The target was the nucleoid-associated protein SAMN04488027_10875 from Psychroflexus, possibly just one domain of it: MFGDMMGMMNKIKETQAKVEETKKRLETVTLLEKSNDELLTVKITANREIKSIEIDDELLQDKEQLEDYLILTINKAIKKAGEVNEAEISAVAKDGLPDIPGLTS

The starting design was a 70-residue minibinder: DPNLSLEQRGRRERERIGEAVVALGRAMAREILRRAGGRLSPEVAAMQREVMQEASNLGRFIADPDATPQ

Computed backbone of the complex, before any changes:
């Protein structure tokens, strides 16, 4: 709790810096998303940057099948990365500003 | 809401936090005016604007996954 206006402003500025640091760190946090049969693996950052795609040779036999696997697995990877990103940012913001009404459920 | 997806709950949570930060800025702006005896001088208005700007920037930065610092 702030007993001073300057202290509360400093907390806002500190939280801004923490959120910035977290957004930068999420550029290096990686996740692996695989097709159900594990023939396709997508490595993605929590900032939604795809780092690698590993394709089993079996998937190279049918172009349309490979396209289906890519669409499904990449979209799943993007969604998962977004969920991690949002959870991490929300946690940091709540930790930096614990006395704001309505932040706790 | 337990019926929302994890992504939907995450987005709503960030939006709620962003809105709460803006509300904090408004409360601080009101307190600045109260400390000045309710008198809105140019100096008090400048302090209010700074507080609201910082709170709005943070609130937007939290709520918007694509926001970058300026």
């Amino acid at each position: 709790m702030f007993g001073d206006m300057m202290g509360m402003m400093n907390k806002i500025k500190e939280t801004q810096a923490k959120v910035e640091e977290t957004k930068k760190r999420l550029e290096t946090v990686t996740l692996l998303e695989k097709s159900n049969d594990e023939l396709l693996t997508v490595k993605i950052t929590a900032n939604r940057e795809i780092k690698s795609i590993e394709i089993d040779d079996e998937l190279l036999q049918d172009k349309e099948q490979l396209e289906d696997y890519l669409i499904l697995t990449i979209n799943k990877a993007i969604k998962k990365a977004g969920e991690v990103n949002e959870a991490e940012i929300s946690a940091v913001a709540k930790d930096g500003l614990p006395d704001i009404p309505g932040l706790t459920s | 809401d337990p019926n929302l997806s994890l992504e939907q709950r995450g987005r709503r949570e960030r939006e709620r936090i962003g809105e709460a930060v803006v509300a904090l800025g408004r409360a601080m702006a009101r307190e600045i005016l109260r400390r000045a005896g309710g008198r809105l001088s140019p100096e008090v208005a400048a302090m209010q604007r700074e507080v609201m700007q910082e709170a709005s920037n943070l609130g937007r930065f939290i709520a918007d996954p694509d926001a970058t610092p300026q």

The site on the target had both greasy and polar parts. Near the N-terminus lay F2, M5, M8, M9 and I12, followed along the helix by K13, Q16, E20 and K23. A later helical stretch carried E83, E86, I89, S90 and K94, and loops supplied R48, I100 and L103.

Both the structures and the verdicts on whether binding rose, fell or held steady came from computation, not measurement.

## Design 1: Q8->E

Q8->E, in the binder's first helix, was predicted to be neutral. The starting design had no reliable placement on the target, and turning this amide into an acid did not supply one.

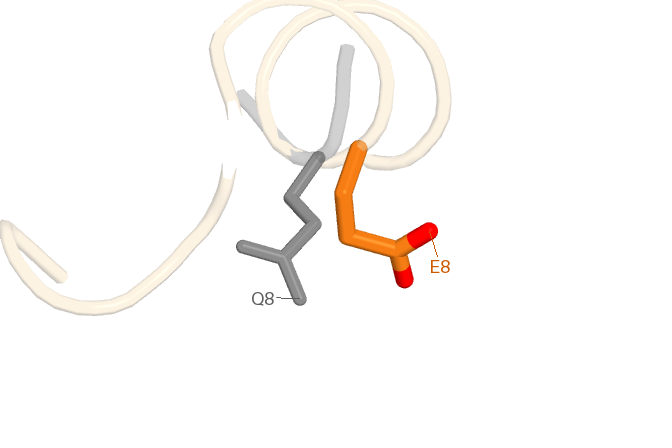
Q8->E, with the old side chain gray and the new one orange; target residues, blue in other close-ups, were too distant to draw. Here and below, any dashes link polar atoms that lie close in one sampled model; the discussion ignores those that don't recur across predictions.

## Design 2: E13->Q and R16->Q

Together, E13->Q and R16->Q were expected to make little difference. Removing two opposite charges from the first helix left the binder's position uncertain.

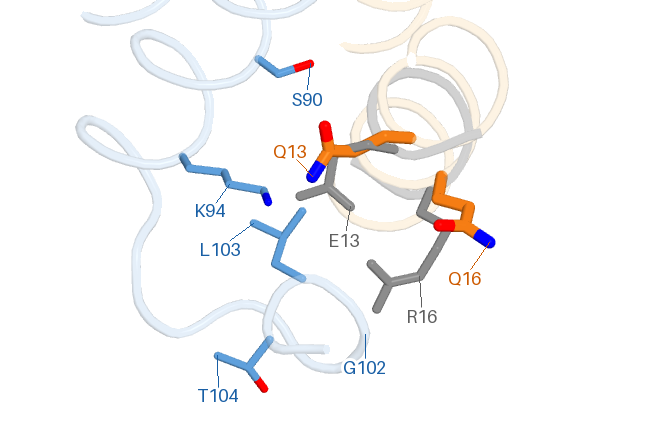
E13->Q and R16->Q, with target S90, K94, G102, L103 and T104.

## Design 3: R16->L and P69->S

For R16->L with P69->S, the predicted effect was negligible. A greasier first helix and a presumably looser C-terminal loop still gave no trustworthy contacts.

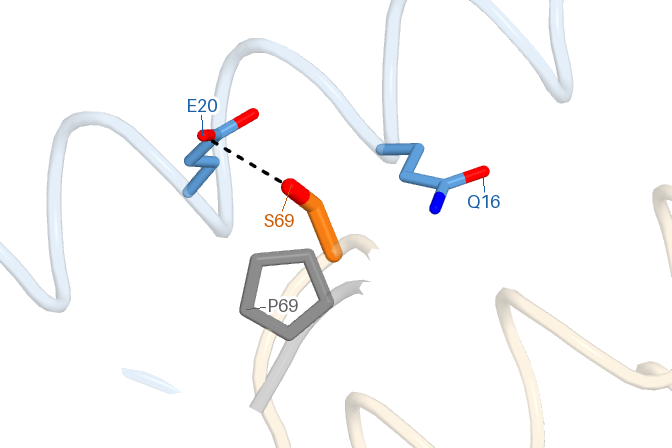
P69->S, with target Q16 and E20.

## Design 4: P69->Y

P69->Y was predicted to leave binding about the same. An aromatic ring in the loop did no more than serine to settle where the binder sat.

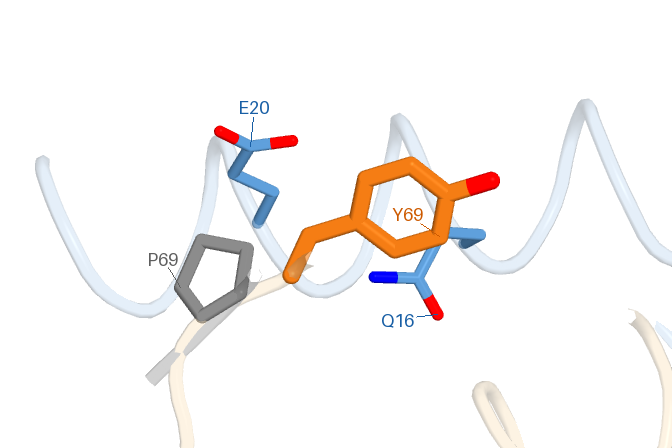
P69->Y, with target Q16 and E20.

## Design 5: E7->H and R11->K

E7->H and R11->K, both in the first helix, were expected neither to help nor to hurt. The complex remained ill defined, and the starting sequence was still the best design so far.

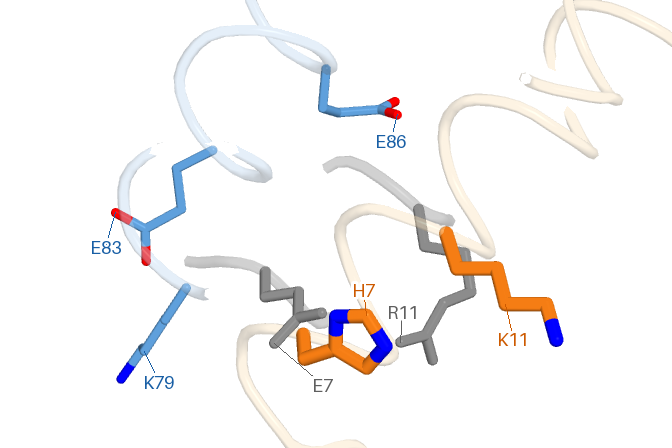
E7->H and R11->K, with target K79, E83 and E86.

## Design 6: E54->L and F61->S

E54->L and F61->S, in the second helix, were predicted to boost binding greatly. The binder now took up a definite position. Its L54 rested against target M9 and K13, while its S61 hydrogen-bonded to target Q16, E20 and K23, with a backbone hydrogen bond to that lysine as well.

Each side chain plausibly matched its surroundings: leucine suited a methionine and the hydrocarbon stem of a lysine, and a small hydroxyl suited a polar patch better than a phenyl ring. This design alone could not divide the credit. Both substitutions were carried forward.

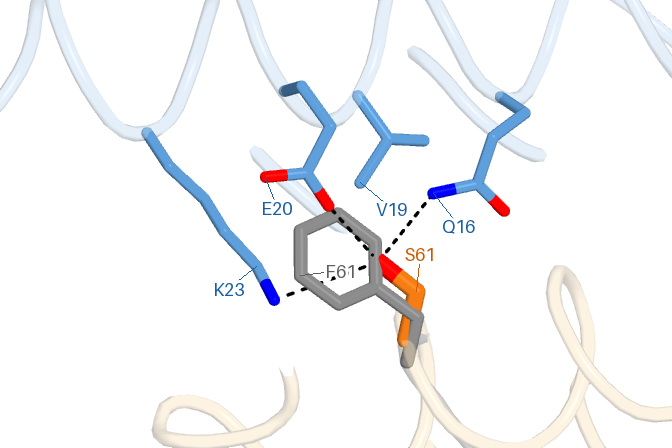
F61->S, with target Q16, V19, E20 and K23.

## Design 7: G10->L

G10->L, in the first helix, was predicted to be neutral. Glycine had only grazed target E86, whereas leucine lay against target E83, E86 and A87. Salt bridges also appeared from binder E7 to target R48 and from binder R11 to target E86. The extra contacts brought no evident benefit, and glycine stayed.

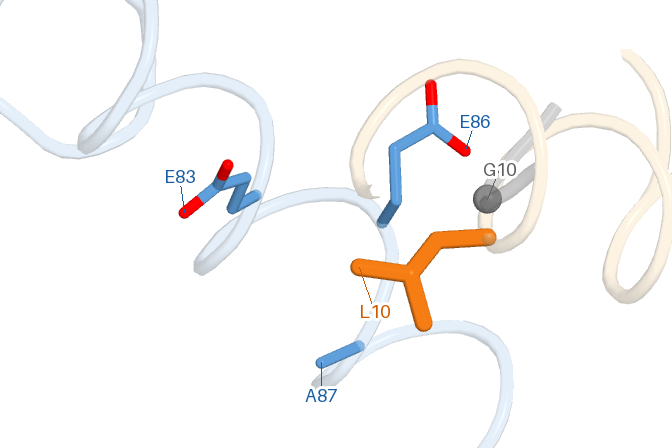
G10->L, with target E83, E86 and A87.

## Design 8: L24->V and R35->Q

The predicted effect of L24->V with R35->Q, both in the first helix, was negative. The shorter valine kept target I100 but lost target M8. Arginine had formed a salt bridge with target D4, hydrogen-bonded to the backbone of target M1 and leaned on target F2 and M5; glutamine merely touched that M1. Lost reach or lost charge could have been responsible, and neither substitution was kept.

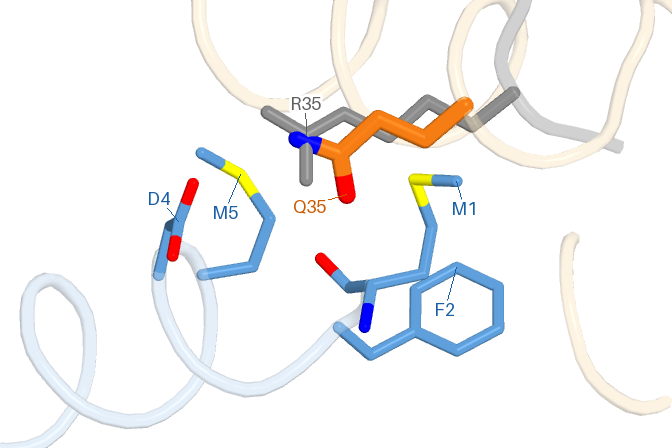
R35->Q, with target M1, F2, D4 and M5.

## Design 9: E7->V and L58->V

E7->V with L58->V was predicted to impair binding. In the first helix, V7 exchanged glutamate's faint contact with target R48 for packing against target K79 and E83. In the second, L58 had reached target I12, T15, Q16 and L97, while valine kept only I12 and Q16. Hydrogen bonds to target Q16 from binder positions 58 and 61 also disappeared.

Despite some new packing elsewhere, a poorer fit at position 58 seemed the likelier cause, though it was not isolated. The pair was dropped.

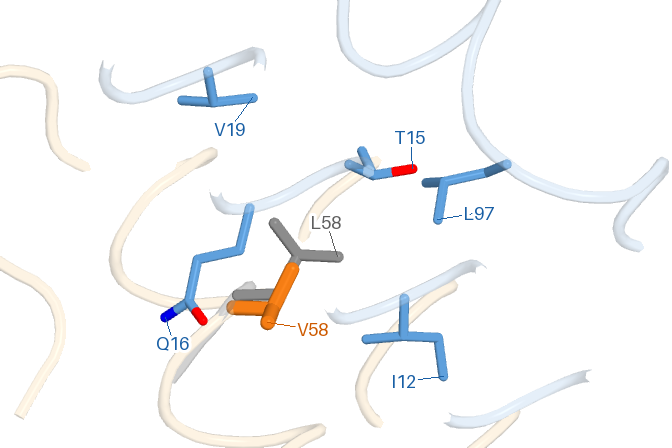
L58->V, with target I12, T15, Q16, V19 and L97.

## Design 10: I32->M

I32->M, in the first helix, was predicted to improve binding. Isoleucine had contacted only target F2, while methionine reached both F2 and M5, and binder V44 also met target F2. A longer, flexible, unbranched chain probably fitted this greasy patch more closely. This became the best design so far.

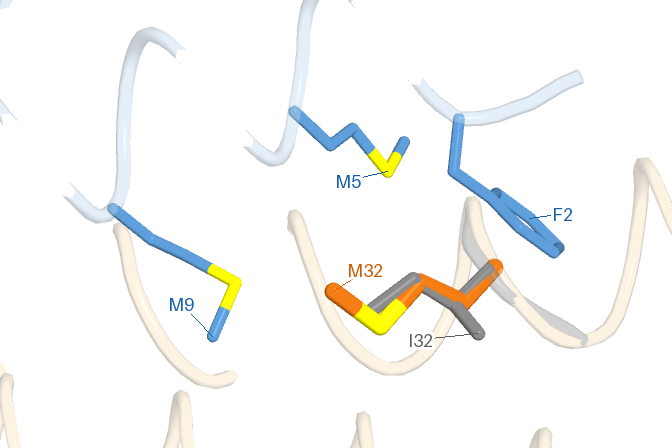
I32->M, with target F2, M5 and M9.

## Design 11: V51->A

V51->A, in the second helix, had essentially no predicted effect. Alanine still touched target M9, and binder M28 now reached that residue too, perhaps making up for the lost bulk. Valine was retained.

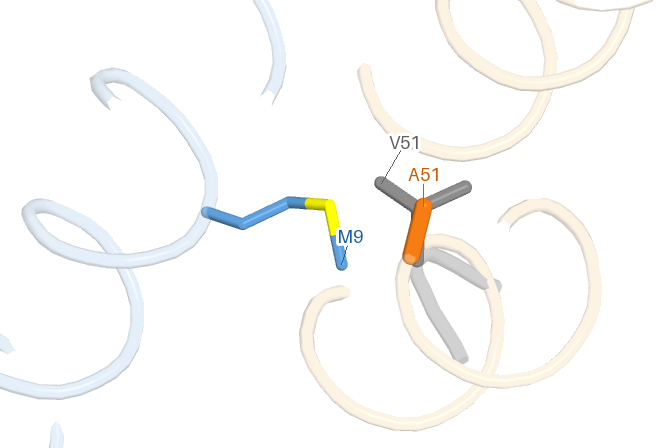
V51->A, with target M9.

## Design 12: A67->D

In the C-terminal loop, A67->D was expected to hurt. Alanine had made a backbone hydrogen bond to target K23, but aspartate found no lasting partner. Binder S61 lost its hydrogen bonds to target Q16 and E20, and binder V44 left target F2. Repulsion from target E20 may have displaced the loop. Alanine stayed.

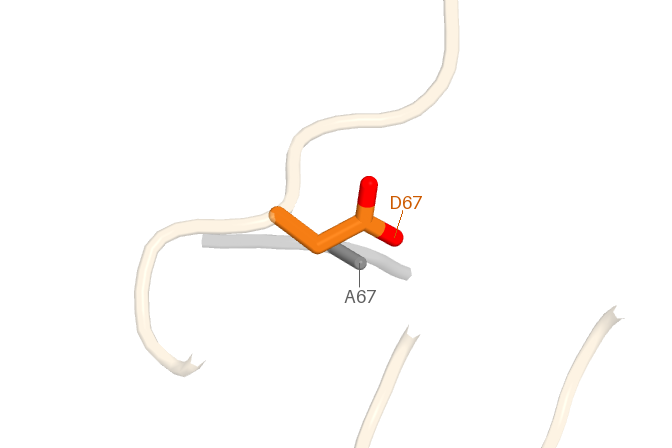
A67->D, with no target residue near enough to draw.

## Design 13: G10->L

Tried with M32 in place, G10->L was again predicted to be neutral. Leucine replaced glycine's glancing contact with packing against target E83 and E86, while binder V44 lost target F2. An acidic surface probably offered little reward for a hydrocarbon side chain, and the substitution was not kept.

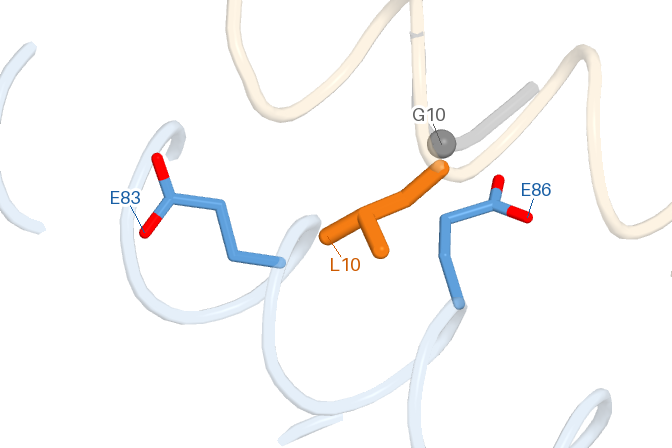
G10->L, with target E83 and E86.

## Design 14: Q8->E

Q8->E, now made in a binder with a defined position, was expected to change little. Neither side chain engaged the target steadily, which probably explained the indifference. Glutamine remained.

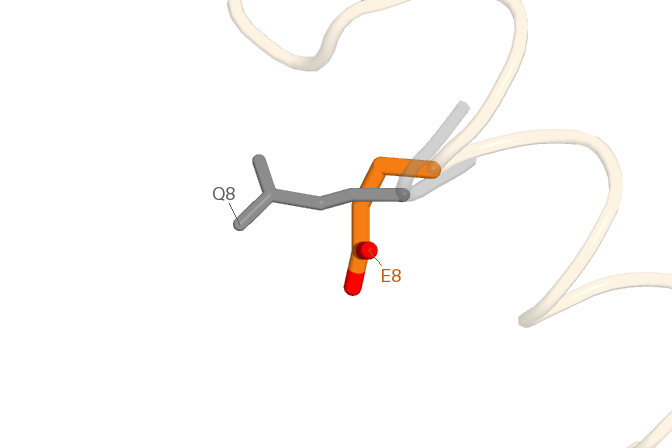
Q8->E, with no target residue within drawing range.

## Design 15: L6->R and E13->R

The predicted effect of L6->R with E13->R, in the first helix, was neutral. Binder R6 kept leucine's packing against target E83 and added a salt bridge to it. Binder position 13 switched its salt bridge from target K94 to target E86, while binder R14 lost its own bridge to that glutamate. Gains and losses may have cancelled, and neither substitution was adopted.

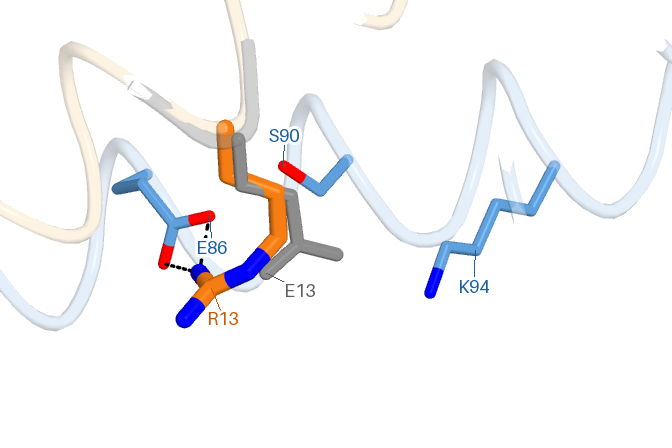
E13->R, with target E86, S90 and K94.

## Design 16: L6->R

Alone, L6->R was expected neither to help nor to hurt. The salt bridge to target E83 formed again, but such pairs often barely repay the cost of shedding water. Binder V44 lost target F2, as in other neutral designs, suggesting that this contact mattered little. Leucine stayed.

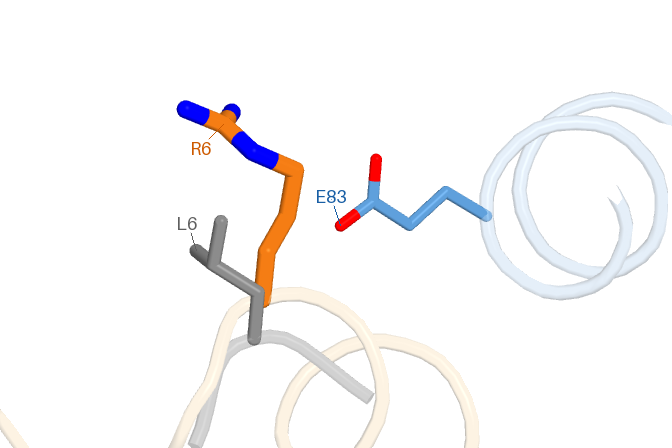
L6->R, with target E83.

## Design 17: R14->N

R14->N, in the first helix, was predicted to be beneficial. Arginine had lain against target E86 and I89 and formed a salt bridge with the former. Asparagine instead hydrogen-bonded to the backbone of target E86 and touched target S90. Binder I62 gained packing against target I89, and binder E7 came up against target E86 despite their like charges.

The compact amide may have let the helices sit closer, outweighing the lost salt bridge. This became the best design so far.

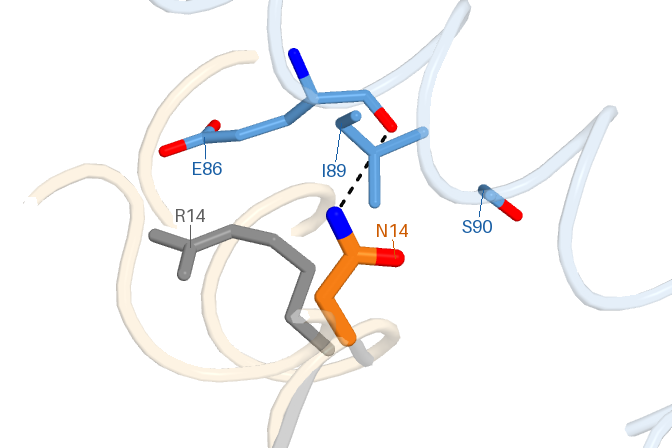
R14->N, with target E86, I89 and S90.

## Design 18: E31->D

E31->D was predicted to diminish binding. Both acids touched target M5, but their neighbours in the first helix suffered: M32 lost target F2, and R35 lost its bonds to target D4 and the backbone of target M1. Aspartate, shorter and less suited to helices, may have disturbed this stretch. Glutamate was retained.

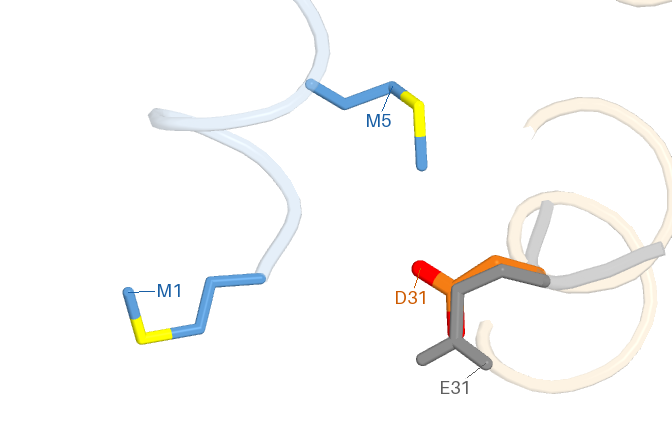
E31->D, with target M1 and M5.

## Design 19: L54->E

L54->E, which restored the starting residue in the second helix, was predicted to be deleterious. Glutamate kept contact with target K13 but lost target M9, and binder L24 lost target I100. This supported a contribution from leucine itself, probably through hydrophobic packing, while leaving the share of binder S61 unknown. Leucine stayed.

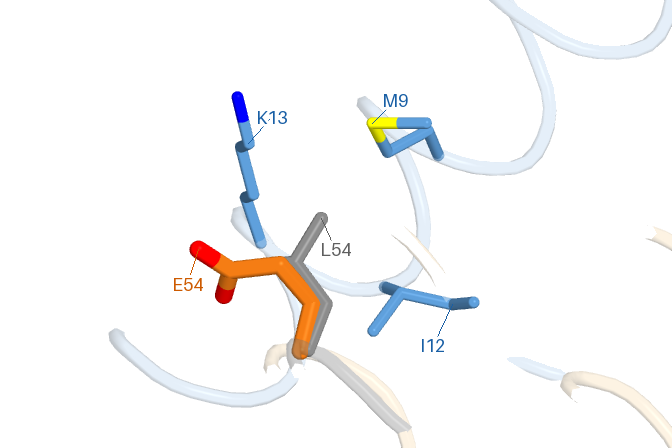
L54->E, with target M9, I12 and K13.

## The overall best design

Design 17, carrying R14->N, I32->M, E54->L and F61->S, had a confidently modelled interface and was predicted to bind far better than the start: DPNLSLEQRGRRENERIGEAVVALGRAMAREMLRRAGGRLSPEVAAMQREVMQLASNLGRSIADPDATPQ

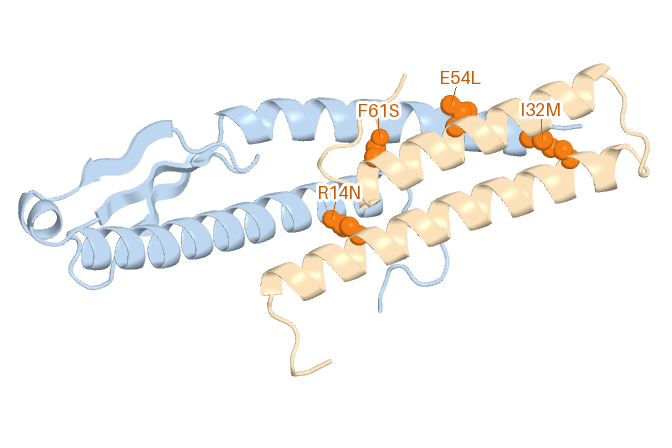
The whole final complex, with the target pale blue, the binder pale orange and the side chains that differ from the start as orange spheres.

The predictions favored long hydrophobic side chains against the target's methionine-rich N-terminal region. The clearest cases were binder L54 on target M9 and binder M32 on target F2 and M5. Paired substitutions gave less direct support for leucines at binder positions 24 and 58, and for arginine at 35 beside target D4. At polar parts of the site, the predictions favored small hydrogen-bonding residues: asparagine at binder position 14 and, less certainly, serine at 61.

Extra bulk at binder position 10 and new salt bridges to target E83 or E86 brought no predicted gain. The binder changes to avoid, by these predictions, were acids at 54 or 67, aspartate in place of E31, and probably shorter side chains at 24, 35 and 58.